# Side-chain replacements in a minibinder against a Leptospiraceae response regulatory domain-containing protein

The target was a response regulatory domain-containing protein from Leptospiraceae, possibly a single domain of it.

Target sequence: MKRVLIVDDNDRYANNLKSYFDSKNIPSDRAMDAKEGLALFTKNPNYDMIVSDVTMETQTSGLWMMRQIYKAGYKGILVIASTGFDVIGVMPFSSLFLPWFCGLHWMIPKVPLKQGTVEWVPTALCRGKSNPF

Starting binder sequence: SRREIRELMKRIKALLKEARRKVAAAVAAGKASEDSVRDLRMLTKLVDELDALIRKHDEQGGDDDEPFDEAVLFFLRLQIESLERLIAAQ

Predicted starting complex, target first:
């Protein structure tokens, strides 16, 4: 894995993600919102992974950005980090919904991420895998 | 709120009924895309799965669970928008 795009307007989550990828010697770029994320993706469509928040400019802008990238034929790994994933019952439903909506491979709950822990939870597209590496 | 969830679920079921009618008319006219048929089938399944999630949570004494309600409302609003776009595309 050679390059990651992080799309999150919250410094703590973005910095914790960057530190995680730095510990693996994986360079990462950061966009502050979905508009900037699309601009960086358009300039360099060869990111191996895109990790996005859901709520930025709007409550759903991260999801619509990911859907646009997915529908454009992106072949890399799509990941969402969200506080919604820390709510009981939400991940099983999300595991079905998000692959259909935006081709999502992995879910990252934000409660552990806030403390610096990246937990990789697979969607239905990645059953049987424990992480994207 | 649970009242808002009930209102949006009613709206989603009405939108599904309209989407079925419009996609069926497009199929009959030979104008339906494969994407529209697939999306209608998947949205139908996802509405059923979300409804089941809400019912299971209620059965387990889940009243006054604001984080759960907010997550459900989030998905309901997103499914409504997806249905509206599907209808408009016909």
């Amino acid at each position: 894995m050679k390059r990651v795009l992080i799309v999150d307007d919250n410094d703590r989550y973005a910095n914790n993600l960057k530190s995680y990828f730095d510990s693996k010697n994986i360079p990462s770029d950061r966009a502050m919102d979905a508009k900037e994320g699309l601009a960086l993706f358009t300039k360099n469509p060869n990111y191996d992974m895109i990790v996005s928040d859901v709520t930025m400019e709007t409550q759903t802008s991260g999801l619509w950005m990911m859907r646009q990238i997915y529908k454009a034929g992106y072949k890399g790994i799509l990941v969402i980090a969200s506080t919604g994933f820390d709510v009981i019952g939400v991940m099983p439903f999300s595991s079905l919904f998000l692959p259909w909506f935006c081709g999502l491979h992995w879910m990252i709950p934000k409660v552990p991420l806030k403390q610096g822990t990246v937990e990789w939870v697979p969607t239905a597209l990645c059953r049987g895998k424990s992480n994207p590496f | 709120s649970r009242r808002e969830i009930r209102e949006l679920m009613k709206r989603i079921k009405a939108l599904l009924k309209e989407a079925r009618r419009k996609v069926a008319a497009a199929v009959a006219a030979g104008k339906a895309s494969e994407d529209s048929v697939r999306d209608l089938r998947m949205l139908t399944k996802l509405v059923d799965e979300l409804d089941a999630l809400i019912r299971k949570h209620d059965e387990q004494g889940g009243d006054d669970d604001e984080p759960f309600d907010e997550a459900v409302l989030f998905f309901l609003r997103l499914q409504i928008e997806s249905l509206e776009r599907l209808i408009a595309a016909q």

All structures and binding effects described here were computed, and however believable, none was measured.

## Step 1: Q79N

With Q79N, in the binder's third helix, predicted binding was reduced. Gln79 had rested against the target's Phe97, whereas asparagine, one carbon shorter, only grazed Phe97 and Phe93. The binder's Phe75 also lost touch with target Ser94. The longer reach of glutamine probably mattered, and the starting design remained the current lead.

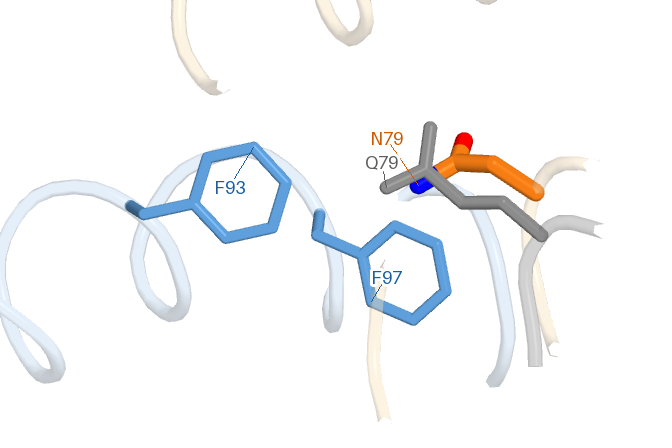
Q79N beside target Phe93 and Phe97, with the old side chain gray, the new one orange and target residues blue. Here and below, any dashes link polar atoms that lie close in one sampled model; the text follows the consensus of the predictions, so the two can differ.

## Step 2: M42L

The second-helix replacement M42L ranked far lower. Met42 had lain against the target's Trp100, but with leucine the complex could not be placed reliably. Flexible, unbranched methionine may fit that ring in a way leucine cannot, though there were no dependable contacts to confirm this.

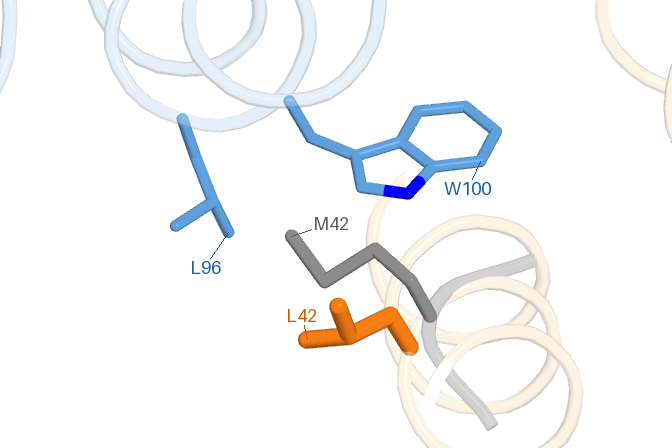
M42L with target Leu96 and Trp100.

## Step 3: F75Y

F75Y, in the third helix, came out ahead in the prediction and became the current lead. Tyrosine kept phenylalanine's contacts with target Val90, Phe93, Ser94 and Phe97, and added a hydrogen bond to Ser94. The likely advantage was a polar partner gained without giving up the ring.

Nearby, binder Ala71 gained contact with target Val87 and Val90, binder Phe68 moved from Val87 to Val90, and binder Leu53 left target Gly89.

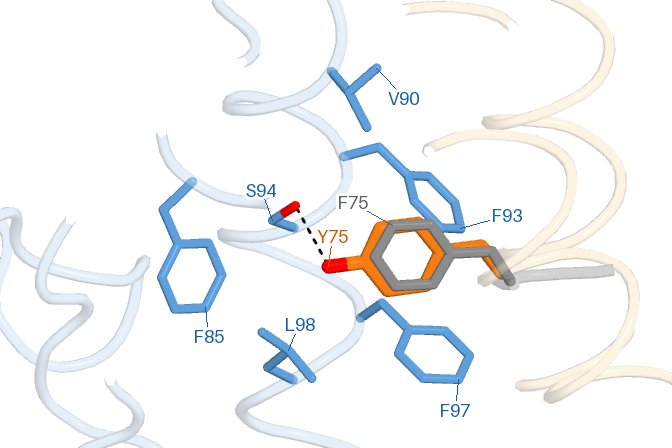
F75Y among target Phe85, Val90, Phe93, Ser94, Phe97 and Leu98.

## Step 4: L78N

L78N, also in the third helix, fell far behind the current lead. Leu78 had nestled among the target's Trp64, Phe97 and Phe101, while asparagine touched only Leu63. A small polar amide was probably a poor filling for this aromatic pocket. The salt bridge between binder Asp39 and target Arg67 disappeared too.

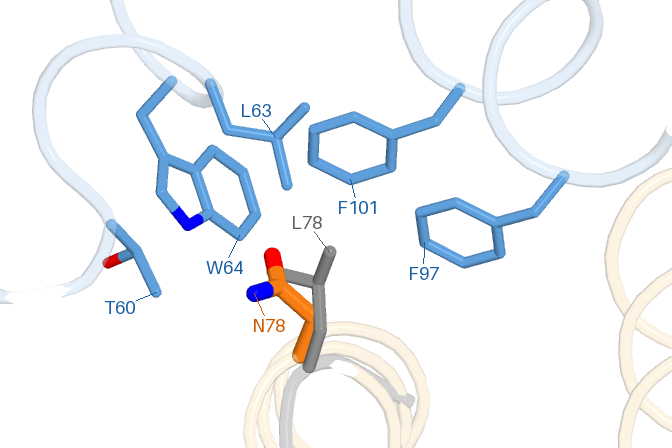
L78N with target Thr60, Leu63, Trp64, Phe97 and Phe101.

## Step 5: D39V, M42Y and L78D

Together, D39V, M42Y and L78D greatly reduced predicted binding, and no trustworthy arrangement emerged. In the current lead, second-helix Asp39 had paired with target Arg67 and hydrogen-bonded to Trp100, which valine's side chain cannot do. Tyrosine added bulk where Met42 had met Trp100, and aspartate put a charge where Leu78 had met aromatic rings. Any of these could have contributed.

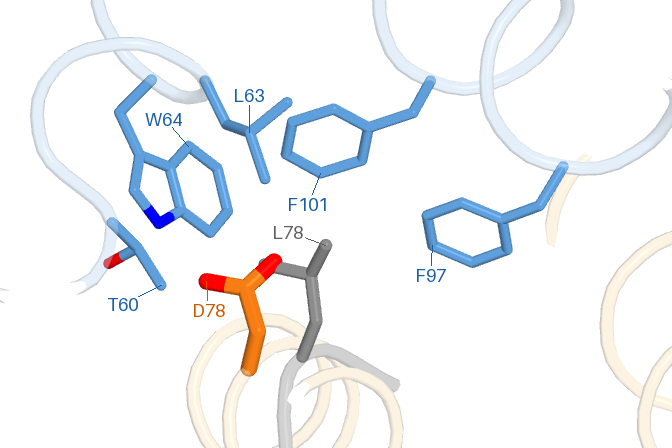
L78D, with the variant laid onto the earlier design's pose, near target Trp64, Phe97 and Phe101.

## Step 6: L78F

L78F ranked far below the current lead. Phenylalanine retained leucine's contacts with target Trp64, Phe97 and Phe101 and also reached Thr60 and Leu63, while binder Gln79 lost Phe97. These contacts did not readily explain so large a drop. Perhaps the rigid ring fitted awkwardly; touching more residues need not mean fitting better.

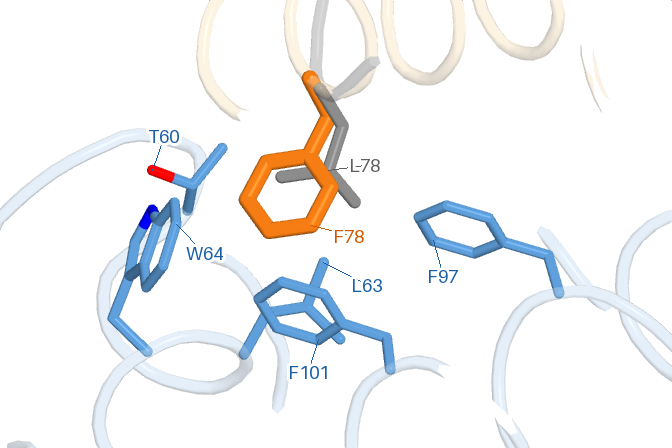
L78F among target Thr60, Leu63, Trp64, Phe97 and Phe101.

## Step 7: L78I

Predicted binding was essentially unchanged by L78I. Isoleucine touched the same five target residues as phenylalanine had, suggesting that this pocket favored a compact aliphatic shape. Binder Arg77 and Glu81 gained hydrogen bonds to target Gln59 and Thr60, respectively, while binder Leu46 lost target Leu96. The current lead kept Leu78.

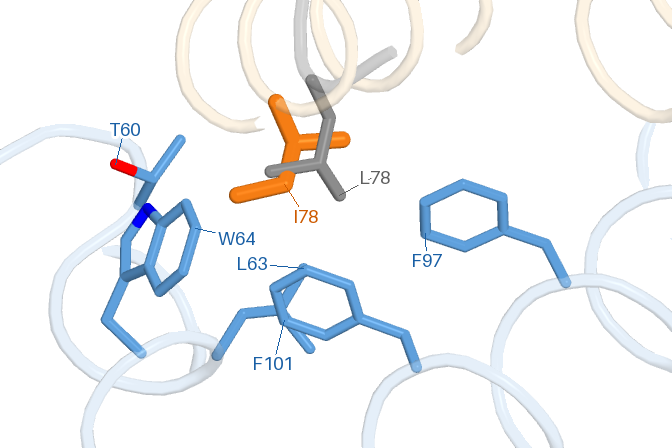
L78I among target Thr60, Leu63, Trp64, Phe97 and Phe101.

## Step 8: L50F, F68D and Y75L

The combination of L50F, F68D and Y75L came out far behind, with no reliable bound structure. It enlarged second-helix Leu50, which had touched target Phe93, and put a charge in place of third-helix Phe68, which had touched Val90. It also removed the ring and hydroxyl of binder Tyr75. Crowding, an ill-placed charge and the lost Ser94 hydrogen bond were all possible causes.

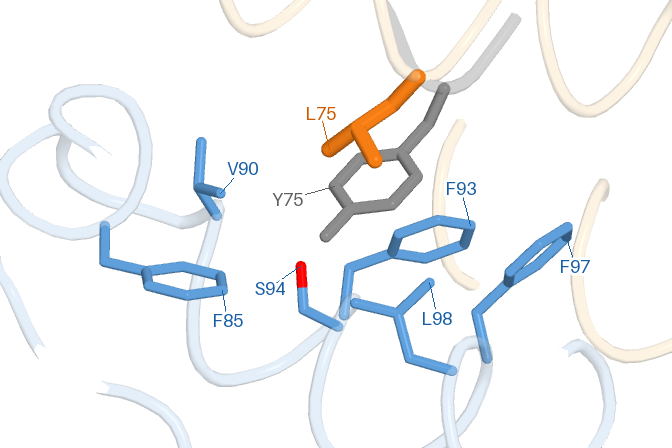
Y75L with target Phe85, Val90, Phe93, Ser94, Phe97 and Leu98.

## Step 9: L43I, A71M and L78Y

With L43I, A71M and L78Y, the design ranked much lower. The binder shifted on the target. In the second helix, Ile43 made no lasting contact where leucine had met target Trp100. In the third, Met71 touched target Val54 and Phe85 instead of alanine's Val87 and Val90.

Binder Tyr78 kept leucine's three aromatic partners, reached Trp100 and hydrogen-bonded to Arg67, but binder Asp39 lost its hold on both Arg67 and Trp100. The larger side chains may have pushed the binder out of position, though no single replacement could be blamed.

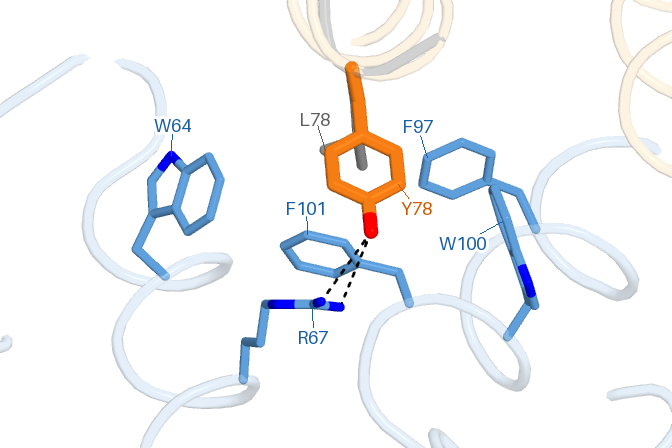
L78Y, with the old binder laid onto the new pose, near target Trp64, Arg67, Phe97, Trp100 and Phe101.

## Step 10: E49K

E49K, in the second helix, ranked about level with the current lead and was not kept. Glutamate had leaned against target Phe93; lysine did likewise and also reached Leu96. Since reversing the charge mattered so little, the contact probably relied on the side chain's carbon stem.

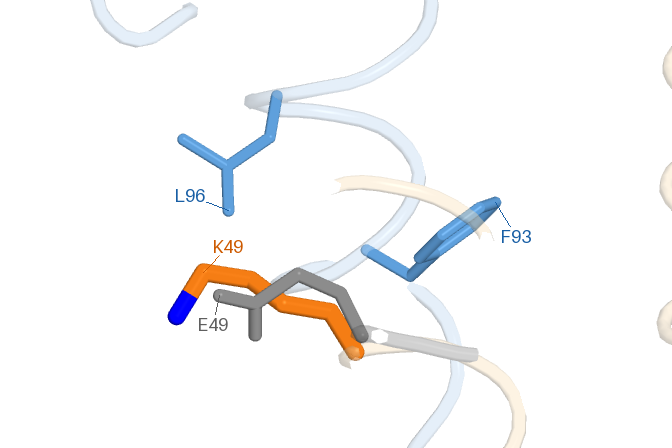
E49K beside target Phe93 and Leu96.

## Step 11: L46Y, L53Y and Y75V

Predicted binding was sharply reduced by L46Y, L53Y and Y75V, and the binder's placement became uncertain. In the second helix, Leu46 had contacted target Phe93, Leu96, Phe97 and Trp100, and Leu53 had touched Val90. Two tyrosines brought bulk and hydroxyl groups to these nonpolar surfaces, while valine at binder position 75 could neither fill the ring's space nor bond to target Ser94. Their effects could not be separated.

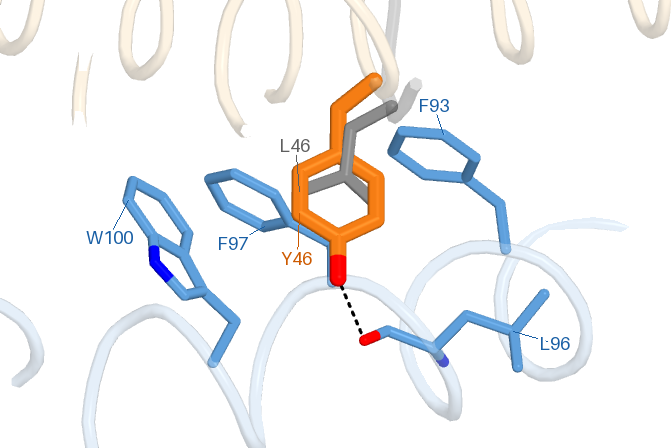
L46Y with target Phe93, Leu96, Phe97 and Trp100.

## Step 12: F74Y, Y75N and L78M

Three third-helix replacements, F74Y, Y75N and L78M, together ranked far lower and gave no credible complex. Phe74 had sat against target Val54, Thr60 and Leu63, where an added hydroxyl might have lacked room. Asparagine removed the broad ring of binder Tyr75, and methionine changed the shape offered to target Trp64, Phe97 and Phe101. Which mattered most remained unknown.

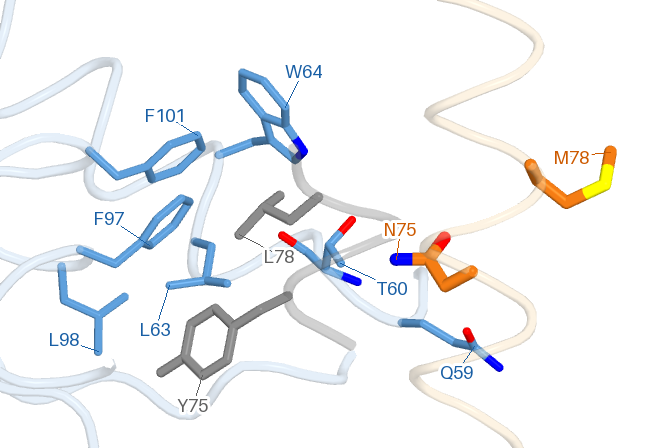
Y75N and L78M, with the variant laid onto the earlier design's pose, near target Thr60, Leu63, Trp64, Phe97 and Phe101.

## Step 13: D39I, L43F and Q79N

D39I, L43F and Q79N left the design far behind in the prediction, without a dependable pose. Isoleucine removed the charge that had paired with target Arg67, and phenylalanine added bulk where Leu43 had met Trp100. Q79N had already lowered the starting design's rank, but its share here was unclear.

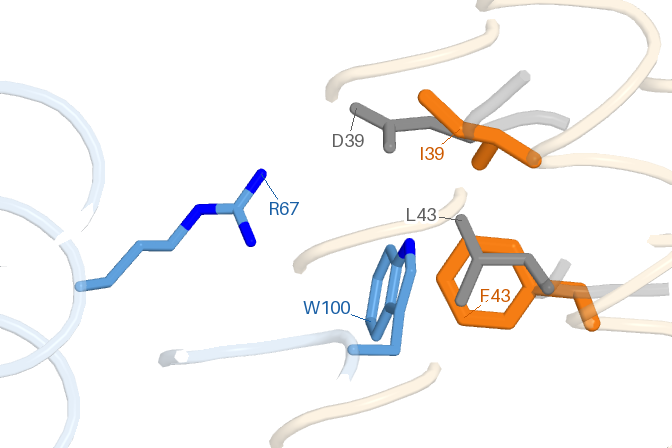
D39I and L43F beside target Arg67 and Trp100.

## Step 14: D39V, M42W and F68N

A large reduction in predicted binding followed D39V, M42W and F68N. The binding geometry was again unresolved. Valine gave up the salt bridge to target Arg67, tryptophan might have crowded target Trp100, and asparagine offered Val90 less nonpolar surface than Phe68 had. None was tested alone.

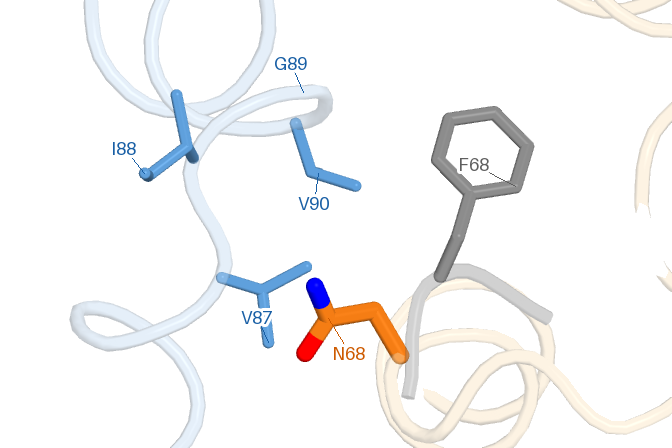
F68N, with the variant laid onto the earlier design's pose, near target Val87, Ile88, Gly89 and Val90.

## Step 15: R38H, L46F and A71Q

With R38H, L46F and A71Q, predicted binding was improved, and all three entered the current lead. In the second helix, His38 brushed target Trp100, whereas arginine had made no persistent contact. Phe46 kept leucine's partners, target Phe93, Leu96, Phe97 and Trp100, possibly covering their rings more fully. Third-helix Gln71 retained alanine's contacts with target Val87 and Val90 and extended to Gly84.

Binder Leu78 and Glu81 also gained contact with target Thr60, the latter with a hydrogen bond, while binder Asp39 lost its hydrogen bond to Trp100. The gain could be credited only to the group.

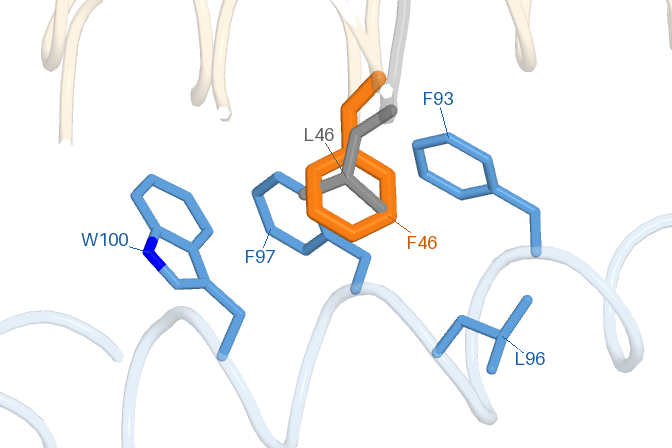
L46F among target Phe93, Leu96, Phe97 and Trp100.

## Step 16: L53I

L53I, in the second helix, made little difference to the ranking and was not adopted. Leucine had touched target Val90, and isoleucine touched Phe93 instead, apparently an even trade of nonpolar contacts.

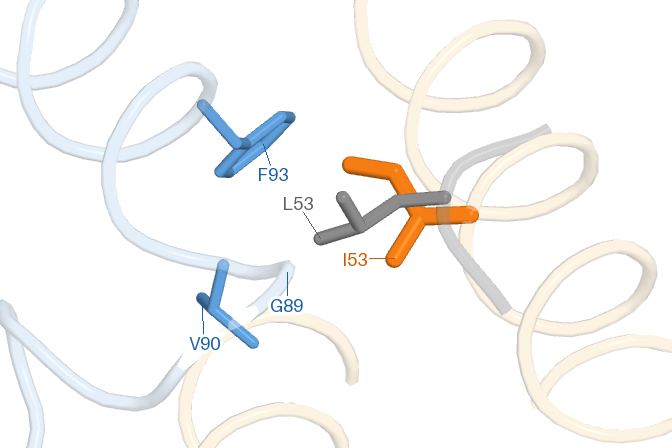
L53I with target Gly89, Val90 and Phe93.

## The resulting design

The best design carried R38H, L46F, A71Q and F75Y. It ranked far higher than the start, and its interface was predicted with confidence.

Final binder sequence: SRREIRELMKRIKALLKEARRKVAAAVAAGKASEDSVHDLRMLTKFVDELDALIRKHDEQGGDDDEPFDEQVLFYLRLQIESLERLIAAQ

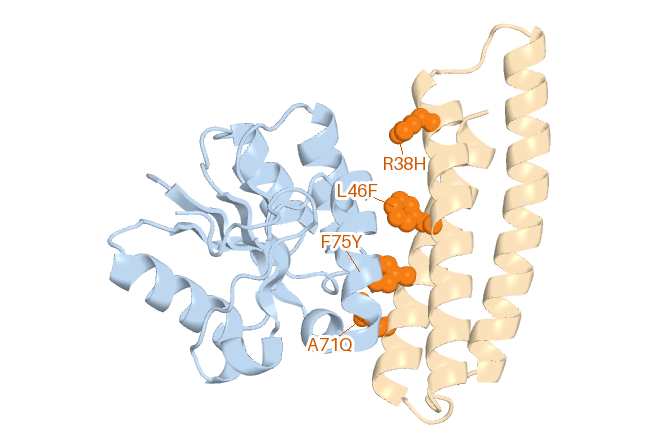
The whole final complex, with the target pale blue, the binder pale orange and side chains differing from the start as orange spheres.

## What this target wants from a binder

The predictions favored two binder helices covering a largely aromatic target surface. On the third helix, position 75 did best with tyrosine, whose ring met target Val90, Phe93 and Phe97 while it hydrogen-bonded to Ser94. Position 78 suited leucine or isoleucine among target Trp64, Phe97 and Phe101, and position 79 preferred glutamine to asparagine. Binder Phe68, Gln71 and Phe74 supplied further packing, and Glu81 and Arg85 met target Trp64.

On the second helix, the predictions favored methionine over leucine at position 42, beside target Trp100. The best design also kept Leu43 there, Leu50 against target Phe93 and Asp39 paired with target Arg67, although these positions were changed only in combinations. Phenylalanine at position 46 was part of an improved set. Position 49 tolerated either charge, and position 53 either leucine or isoleucine.

The clearest things to avoid, by these predictions, were asparagine or phenylalanine at binder position 78, leucine at 42 and shortening Gln79. Every combination that removed Asp39 or Tyr75 also ranked far lower, a reason for caution at both. Well-matched shapes appeared to count for more than simply reaching additional target residues.